# Nanobody mutations at the interface with a cupin barrel protein

The target is a Cupin 2 conserved barrel domain-containing protein from Actinomycetota.

Target sequence: MAPQIRIEKNFHSSLEDVLRDVIKTGFWPSTYVSDPTPPPGYHWHNIEVHGYCMEGNTWIGCGETGQKLTIEPGDKLVIPPGALHIEGESDGPVTYVVTIPDTRSHAEAFQLLPPDHPDRPLD

Starting nanobody (VHH), numbered sequentially along the chain: QLQLVESGGGLVQAGGSLRLSCTASGSVLLMGWFRQGPGKEREFVAYILVGDGSPYYADSVKGRFTISRDNAKNTLYLQMNSLKSEDTAVYYCAAFGLSPRQFPVWGKGTRVTVSS

This is the structural model for those sequences.
Amino acid sequence: MAPQIRIEKNFHSSLEDVLRDVIKTGFWPSTYVSDPTPPPGYHWHNIEVHGYCMEGNTWIGCGETGQKLTIEPGDKLVIPPGALHIEGESDGPVTYVVTIPDTRSHAEAFQLLPPDHPDRPLD
Amino acid sequence: QLQLVESGGGLVQAGGSLRLSCTASGSVLLMGWFRQGPGKEREFVAYILVGDGSPYYADSVKGRFTISRDNAKNTLYLQMNSLKSEDTAVYYCAAFGLSPRQFPVWGKGTRVTVSS
């Protein structure tokens, strides 16, 4: 089965709750403020990404199901490697704490790989 | 603005020990150590969660390095024992503050050289 994004609603109530979850994963946290004009089209990442919504509201689309999933402060977004997703537009910036496995450059965390990329993990 | 100041680097022989310090200028929730060896990318060494003191270590340093904090001094330590030449690097303190609007902060680094 292809990997799918998921949202854990009302997961955290503070930055401390977020960091307590982060330390269990060993992933490194950084702040990410969403682009008001999201990338066009569905994409995926070659690493696992966790996003903890801190401020703002938006939605994210699951490429496998076509569902739009709402994202609100307190929610945790999990994007497994290869999971197709598309970010929704928002009225203003959405602030996340984003975590990735290990601490190499955060720029690689948001490499936007296309659905037809030959290395996308398919099942 | 949250600032981090490292100290304690130096030259040490293989098998020796060294303790690094990092003092934070403000309140933090997560602190850690990273290092960058010659010609290598910066790599994770250890974390500590300030609230409960929970540590997390990279596999390459488990059993040799100990991360700790003095809360009264707002100071992070890294006790490095059984040092190897592979531990030669600039060691950076890192922290995540109290607000999600604060980006992670890095210190200027302190150099550790392990001679054989």

All structures and binding effects described here are computed predictions rather than measurements.

## The surface around target W28

Step 1 introduces P55→T and P104→S into the binder, and the variant is predicted to bind better than the starting design. P104 rests against target W28 and S30, whereas serine stays against W28 and hydrogen-bonds to it and to the target P29 backbone. Position 55 has no stable contact either way, so these bonds plausibly explain the gain, although neither mutation is tested alone. This variant becomes the reference, the design on which subsequent mutations are made.

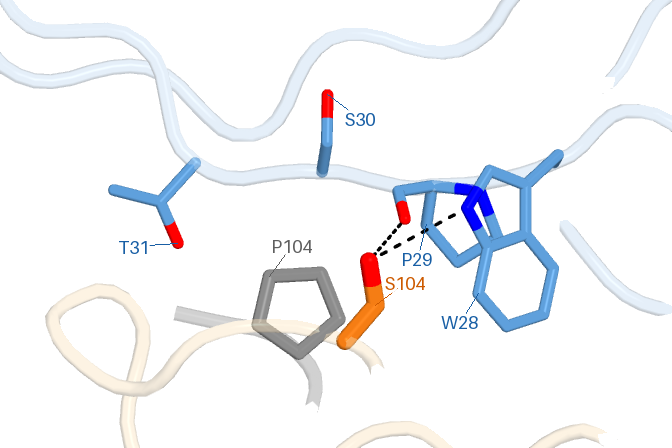
P104→S, with the old side chain in gray, the new one in orange, and target W28, P29, S30 and T31 in blue. Throughout, dashed lines are the polar contacts of just the one model drawn; the text follows the consensus of the predictions, so the two can differ.

Step 2 makes Y47→K and S54→V, and the predicted consequence is strengthened binding. Y47 hydrogen-bonds to the backbone of target F27, while lysine reaches the backbones of target V22, T25 and F27. Its ammonium group probably suits the carbonyls exposed where the helix ends. Valine turns a marginal contact with target I23 into nonpolar packing. Both mutations enter the reference.

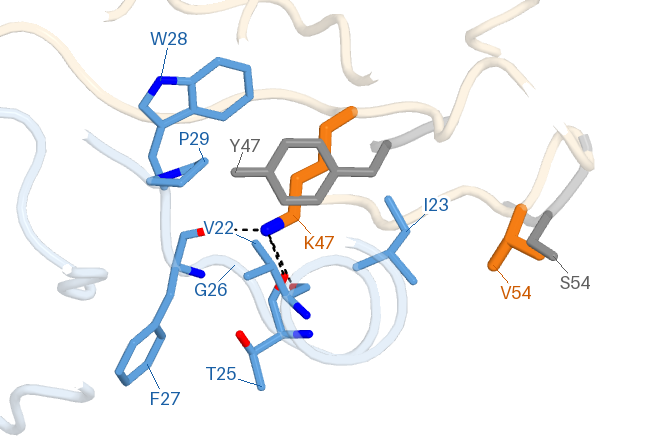
Y47→K and S54→V beside target V22, I23 and T25 through P29.

Step 3 combines G32→M and S99→Y, with affinity estimated to be lower than that of the reference. Both original residues only graze the target; methionine now meets target W28, and tyrosine meets target M54 and T95. However, binder L30, F34 and F44 lose contacts with target L19, W28 and G26, respectively, suggesting that the added bulk disturbs existing packing.

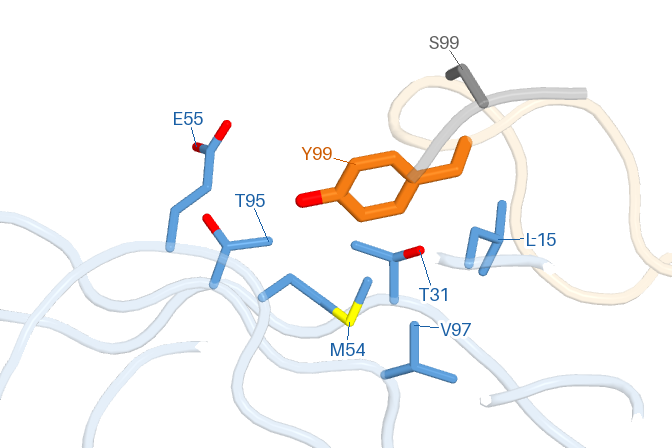
S99→Y near target L15, M54, T95 and V97.

Step 4 evaluates V54→M and A95→G, and the predicted effect on binding is neutral. Methionine lies against target I23 as valine does, and position 95 remains at the margin of target W28. The reference is retained.

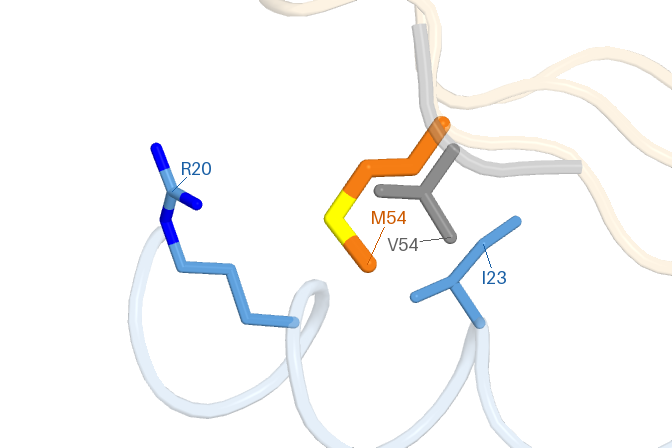
V54→M beside target R20 and I23.

## The target strands and neighboring helix

In step 5, the F96→L, G97→Y variant is predicted to bind worse. F96 spans target L19, P29, S30 and V97, of which leucine reaches only P29. Tyrosine finds no stable partner where G97 skims target L15 and L19, and binder P100 loses its backbone hydrogen bond to target T31. Removing the ring that bridges helix and strands is the likely cost, despite a new salt bridge between binder E41 and target R104.

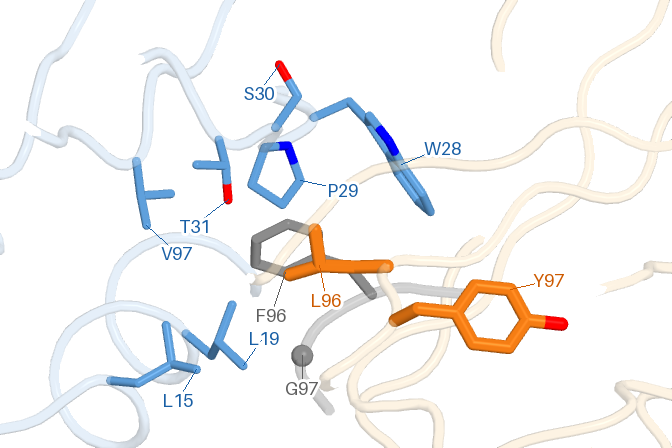
F96→L and G97→Y with target L15, L19, P29, S30 and V97.

For step 6, the computed consequence of G32→I and I48→L is weakened binding. G32 lies just within reach of target W28, whereas I32 presses on target P29; position 48 stays peripheral to target I23. The binder shifts, gaining contacts with target W28, D102 and S105 while its L30, F34 and F44 lose others. Position 32 may lack room for a side chain.

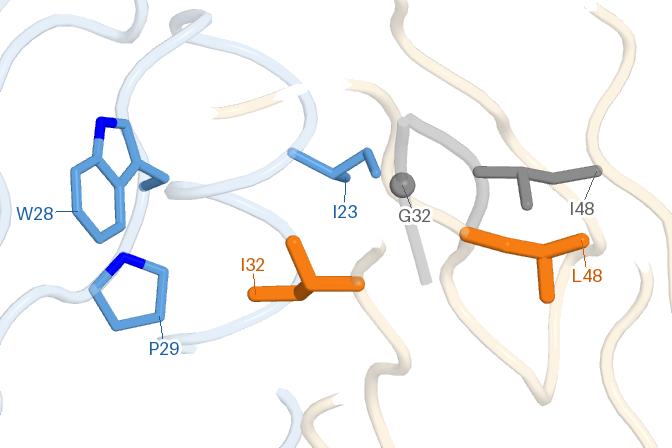
G32→I and I48→L near target I23, W28 and P29.

Step 7 pairs A95→Y with P100→I, and estimated affinity is close to that of the reference. Isoleucine keeps proline's contact with target M54 and backbone bond to target T31, and adds target L15 and T95. Position 95 still only brushes target W28. The extra packing may be offset by binder L30 leaving target L19 and binder Q102 losing its bond to target T31. Neither mutation is kept.

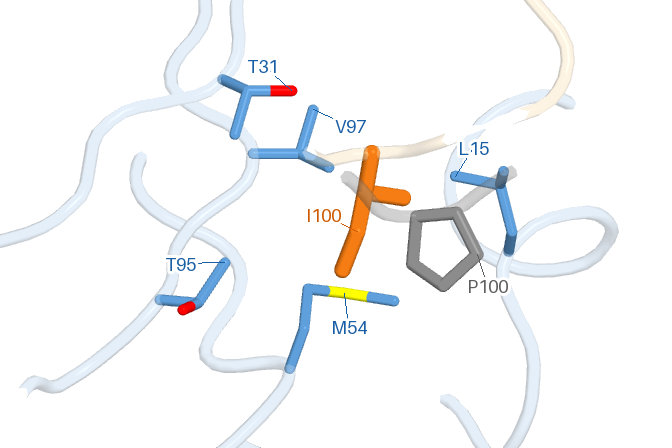
P100→I among target L15, T31, M54, T95 and V97.

## The target helix and its adjoining loop

Step 8 tests D52→E and Y56→N, and the prediction is neutral. Either acid forms a salt bridge with target R20. Asparagine exchanges tyrosine's packing along target K24, T25 and G26 for a hydrogen bond to the target I23 backbone, apparently an even trade. The reference stands.

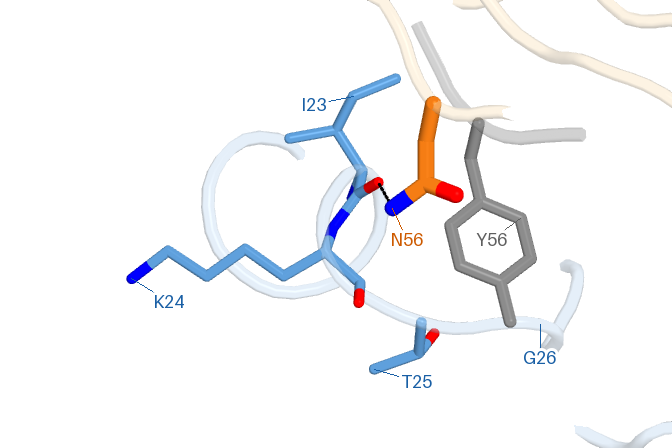
Y56→N beside target I23 through G26.

The L49→F, R101→Y variant of step 9 is expected to bind worse. Phenylalanine keeps leucine's contacts with target L19, R20 and I23 and adds target E16, while tyrosine forfeits the salt bridge to target E55 without finding another partner. Binder L30, K47 and P100 each lose a contact too. Crowding at the helix, the change at position 101, or both could be responsible.

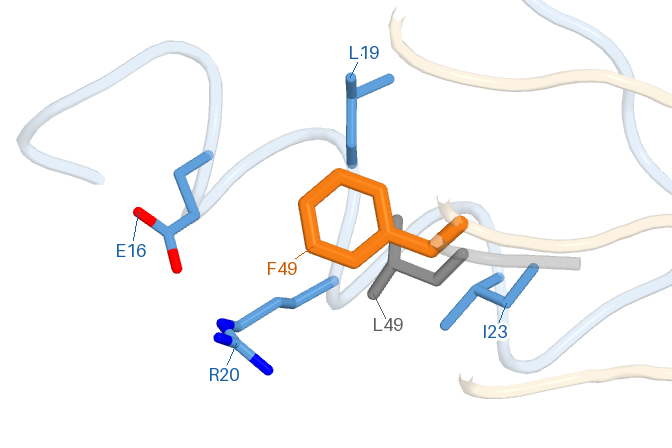
L49→F against target E16, L19, R20 and I23.

Step 10 introduces L29→Y and P100→E, with preserved binding as the modelled consequence. Tyrosine covers target L15 and L19 as leucine does. Glutamate gives up proline's contacts with target T31 and M54, and binder R101 loses its salt bridge to target E55, suggesting that these interactions contribute little. The variant is not carried forward.

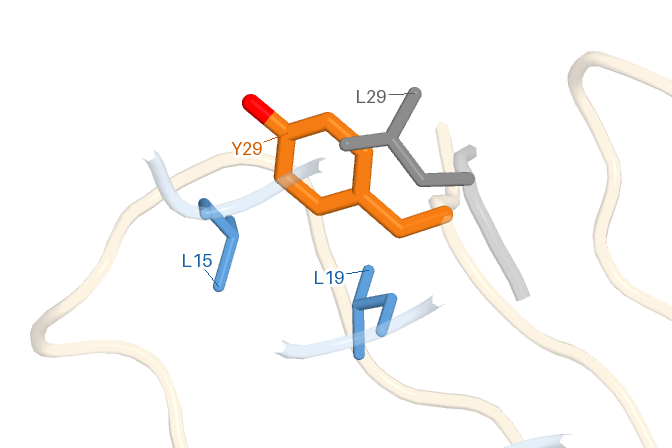
L29→Y against target L15 and L19.

Step 11 restores two starting residues through K47→Y and S104→P, and estimated affinity is lower than that of the reference. Tyrosine bonds to the backbone of target F27 and W28, but not to target V22 or T25. Proline lies against target W28, P29 and S30 but cannot donate serine's hydrogen bonds. This supports the value of the lysine and serine pair without separating their contributions.

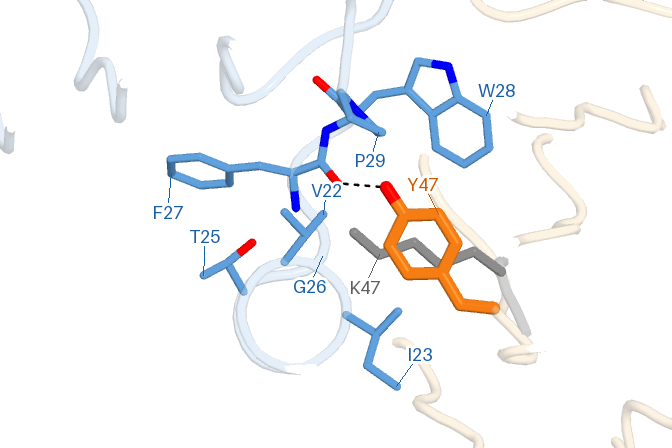
K47→Y beside target V22, I23 and T25 through W28.

## The target segment from W28 to T31

Step 12 evaluates G32→V and S99→F, and the prediction is strongly unfavorable. G32 and S99 lightly touch target W28 and L15, respectively. The variant cannot be placed reliably on the target, so contacts cannot explain the large loss. It does, however, echo the other substitutions of G32.

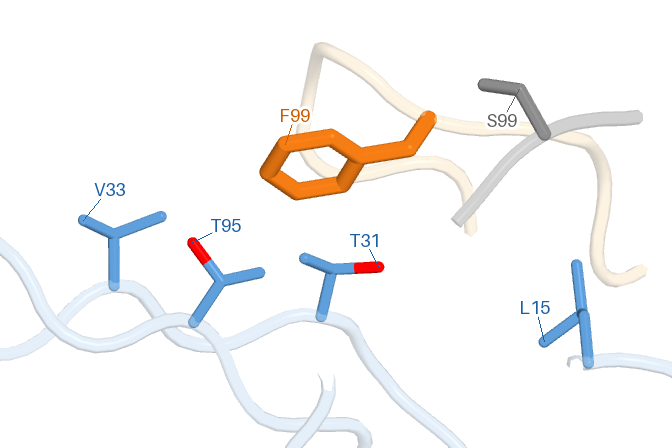
S99→F with target L15, T31, V33 and T95.

In step 13, the P100→S, R101→S variant is predicted to bind about as well as the reference, which is retained. Position 100 loses its contacts with target T31 and M54, and S101 only skims T31 instead of pairing with target E55. The salt bridge again appears dispensable, so its loss alone is unlikely to explain step 9.

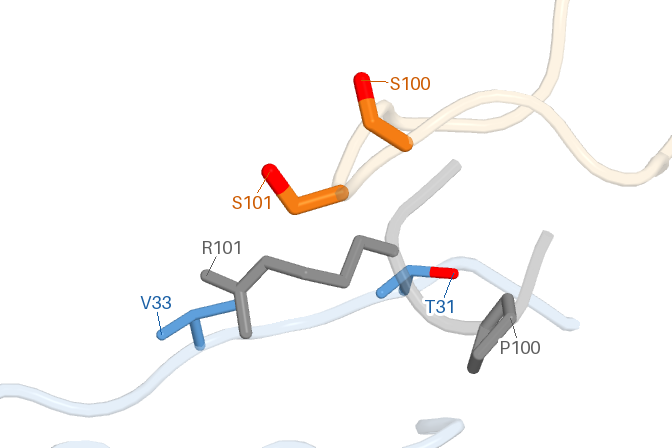
P100→S and R101→S near target T31 and V33, with the old binder superimposed on the new pose.

Step 14 makes K47→T and S104→M, and the predicted consequence is weakened binding. Threonine still contacts target I23 and W28 but makes none of lysine's backbone bonds, probably because it is too short. Methionine replaces serine's hydrogen bonds to target W28 and P29 with packing against W28. Nonpolar contact seems a poor substitute for these bonds.

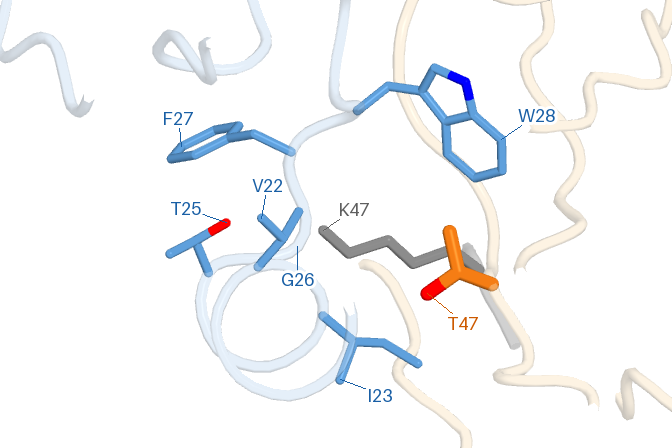
K47→T near target V22, I23, T25, F27 and W28.

## The helical face and the edge of the strand

Step 15 combines G51→S and F103→P, with affinity estimated to be higher than that of the reference. G51 has no stable contact, whereas serine hydrogen-bonds to target E16 and R20, a charged pair suited to a hydroxyl that can both donate and accept. Position 103 stays marginal to target S30 and T31, though proline might stiffen the binder loop. Either mutation could contribute, and both join the reference.

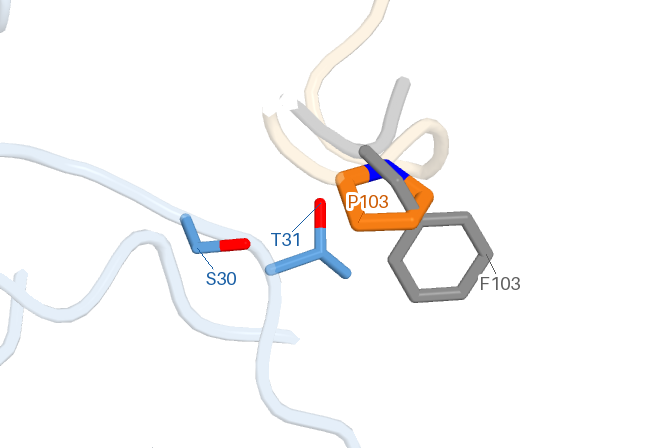
F103→P beside target S30 and T31.

Step 16 tests L30→F and V54→F, and the computed effect is neutral. F30 adds target V22 and I23 to leucine's contacts with target L19, W28 and P29, while position 54 extends from target I23 to K24. Binder F44 and K47 gain interactions with target D102, but binder F34 and R42 release target T103, perhaps cancelling the gains. The reference is unchanged.

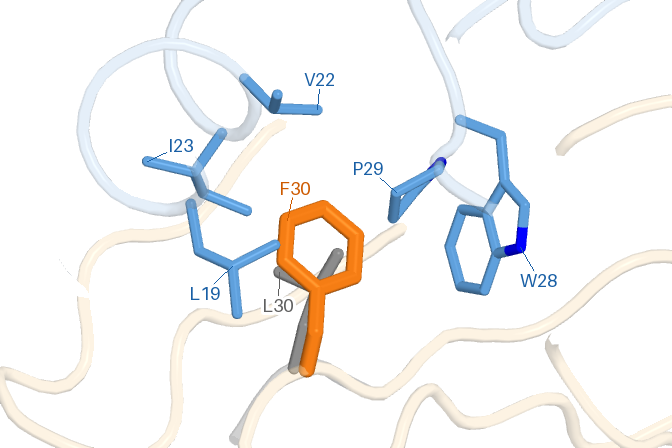
L30→F among target L19, V22, I23, W28 and P29.

In step 17, the I48→E, L49→M variant is predicted to bind about equally well. Methionine preserves leucine's contacts with target L19, R20 and I23, consistent with their similar size and nonpolar character. Position 48 scarcely reaches target I23 with either side chain. Neither mutation is adopted.

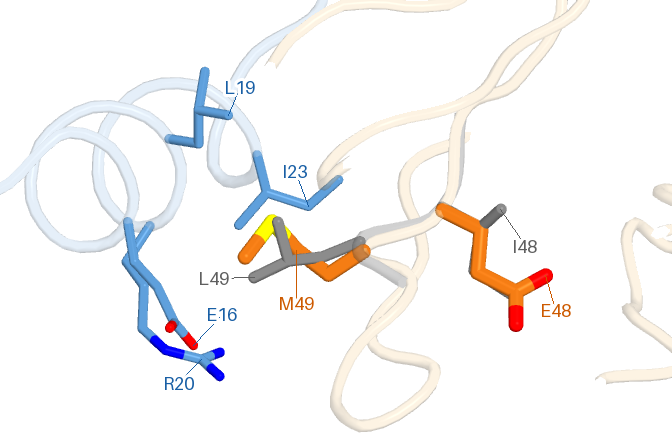
L49→M and I48→E near target E16, L19, R20 and I23.

## The interface as a whole

The best design overall comes from step 15 and carries Y47→K, G51→S, S54→V, P55→T, F103→P and P104→S. It is predicted to bind far better than the starting nanobody, with a confidently modelled interface.

Final sequence: QLQLVESGGGLVQAGGSLRLSCTASGSVLLMGWFRQGPGKEREFVAKILVSDGVTYYADSVKGRFTISRDNAKNTLYLQMNSLKSEDTAVYYCAAFGLSPRQPSVWGKGTRVTVSS

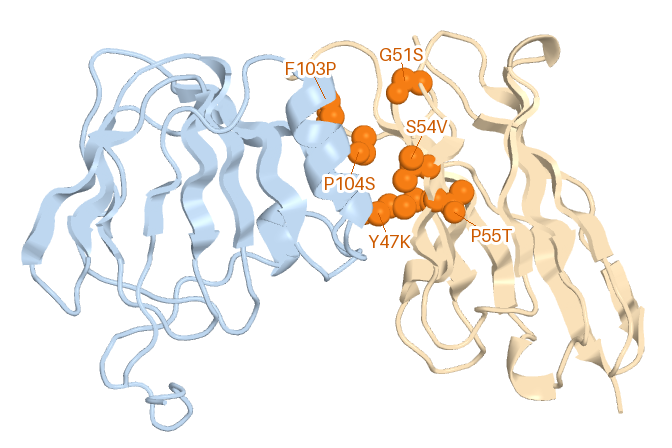
The final complex, with the target in pale blue, the binder in pale orange, and side chains that differ from the start as orange spheres.

The predictions favor a nonpolar core bordered by well-placed hydrogen bonds, although paired mutations make individual assignments tentative. Binder L29, L30, F34, L49, V54 and F96 cover target L15, L19, I23, W28 and P29. An aromatic ring appears preferable at binder position 96, and leucine or methionine at 49, while 29, 30 and 54 tolerate larger side chains without evident benefit.

Around this core, the favored binder residues are lysine at 47 for the backbone at the end of the target helix, serine at 104 for target W28 and P29, and serine at 51 for target E16 and R20. Either acid at binder position 52 pairs with target R20, and binder positions 100 and 101 are comparatively permissive.

The predictions argue against replacing binder K47 and S104 together or shrinking F96. They also favor keeping glycine at binder position 32, since every variant that enlarges it fares worse, including both with an aromatic residue at 99. Extra packing brings no predicted benefit when established contacts are lost along with it.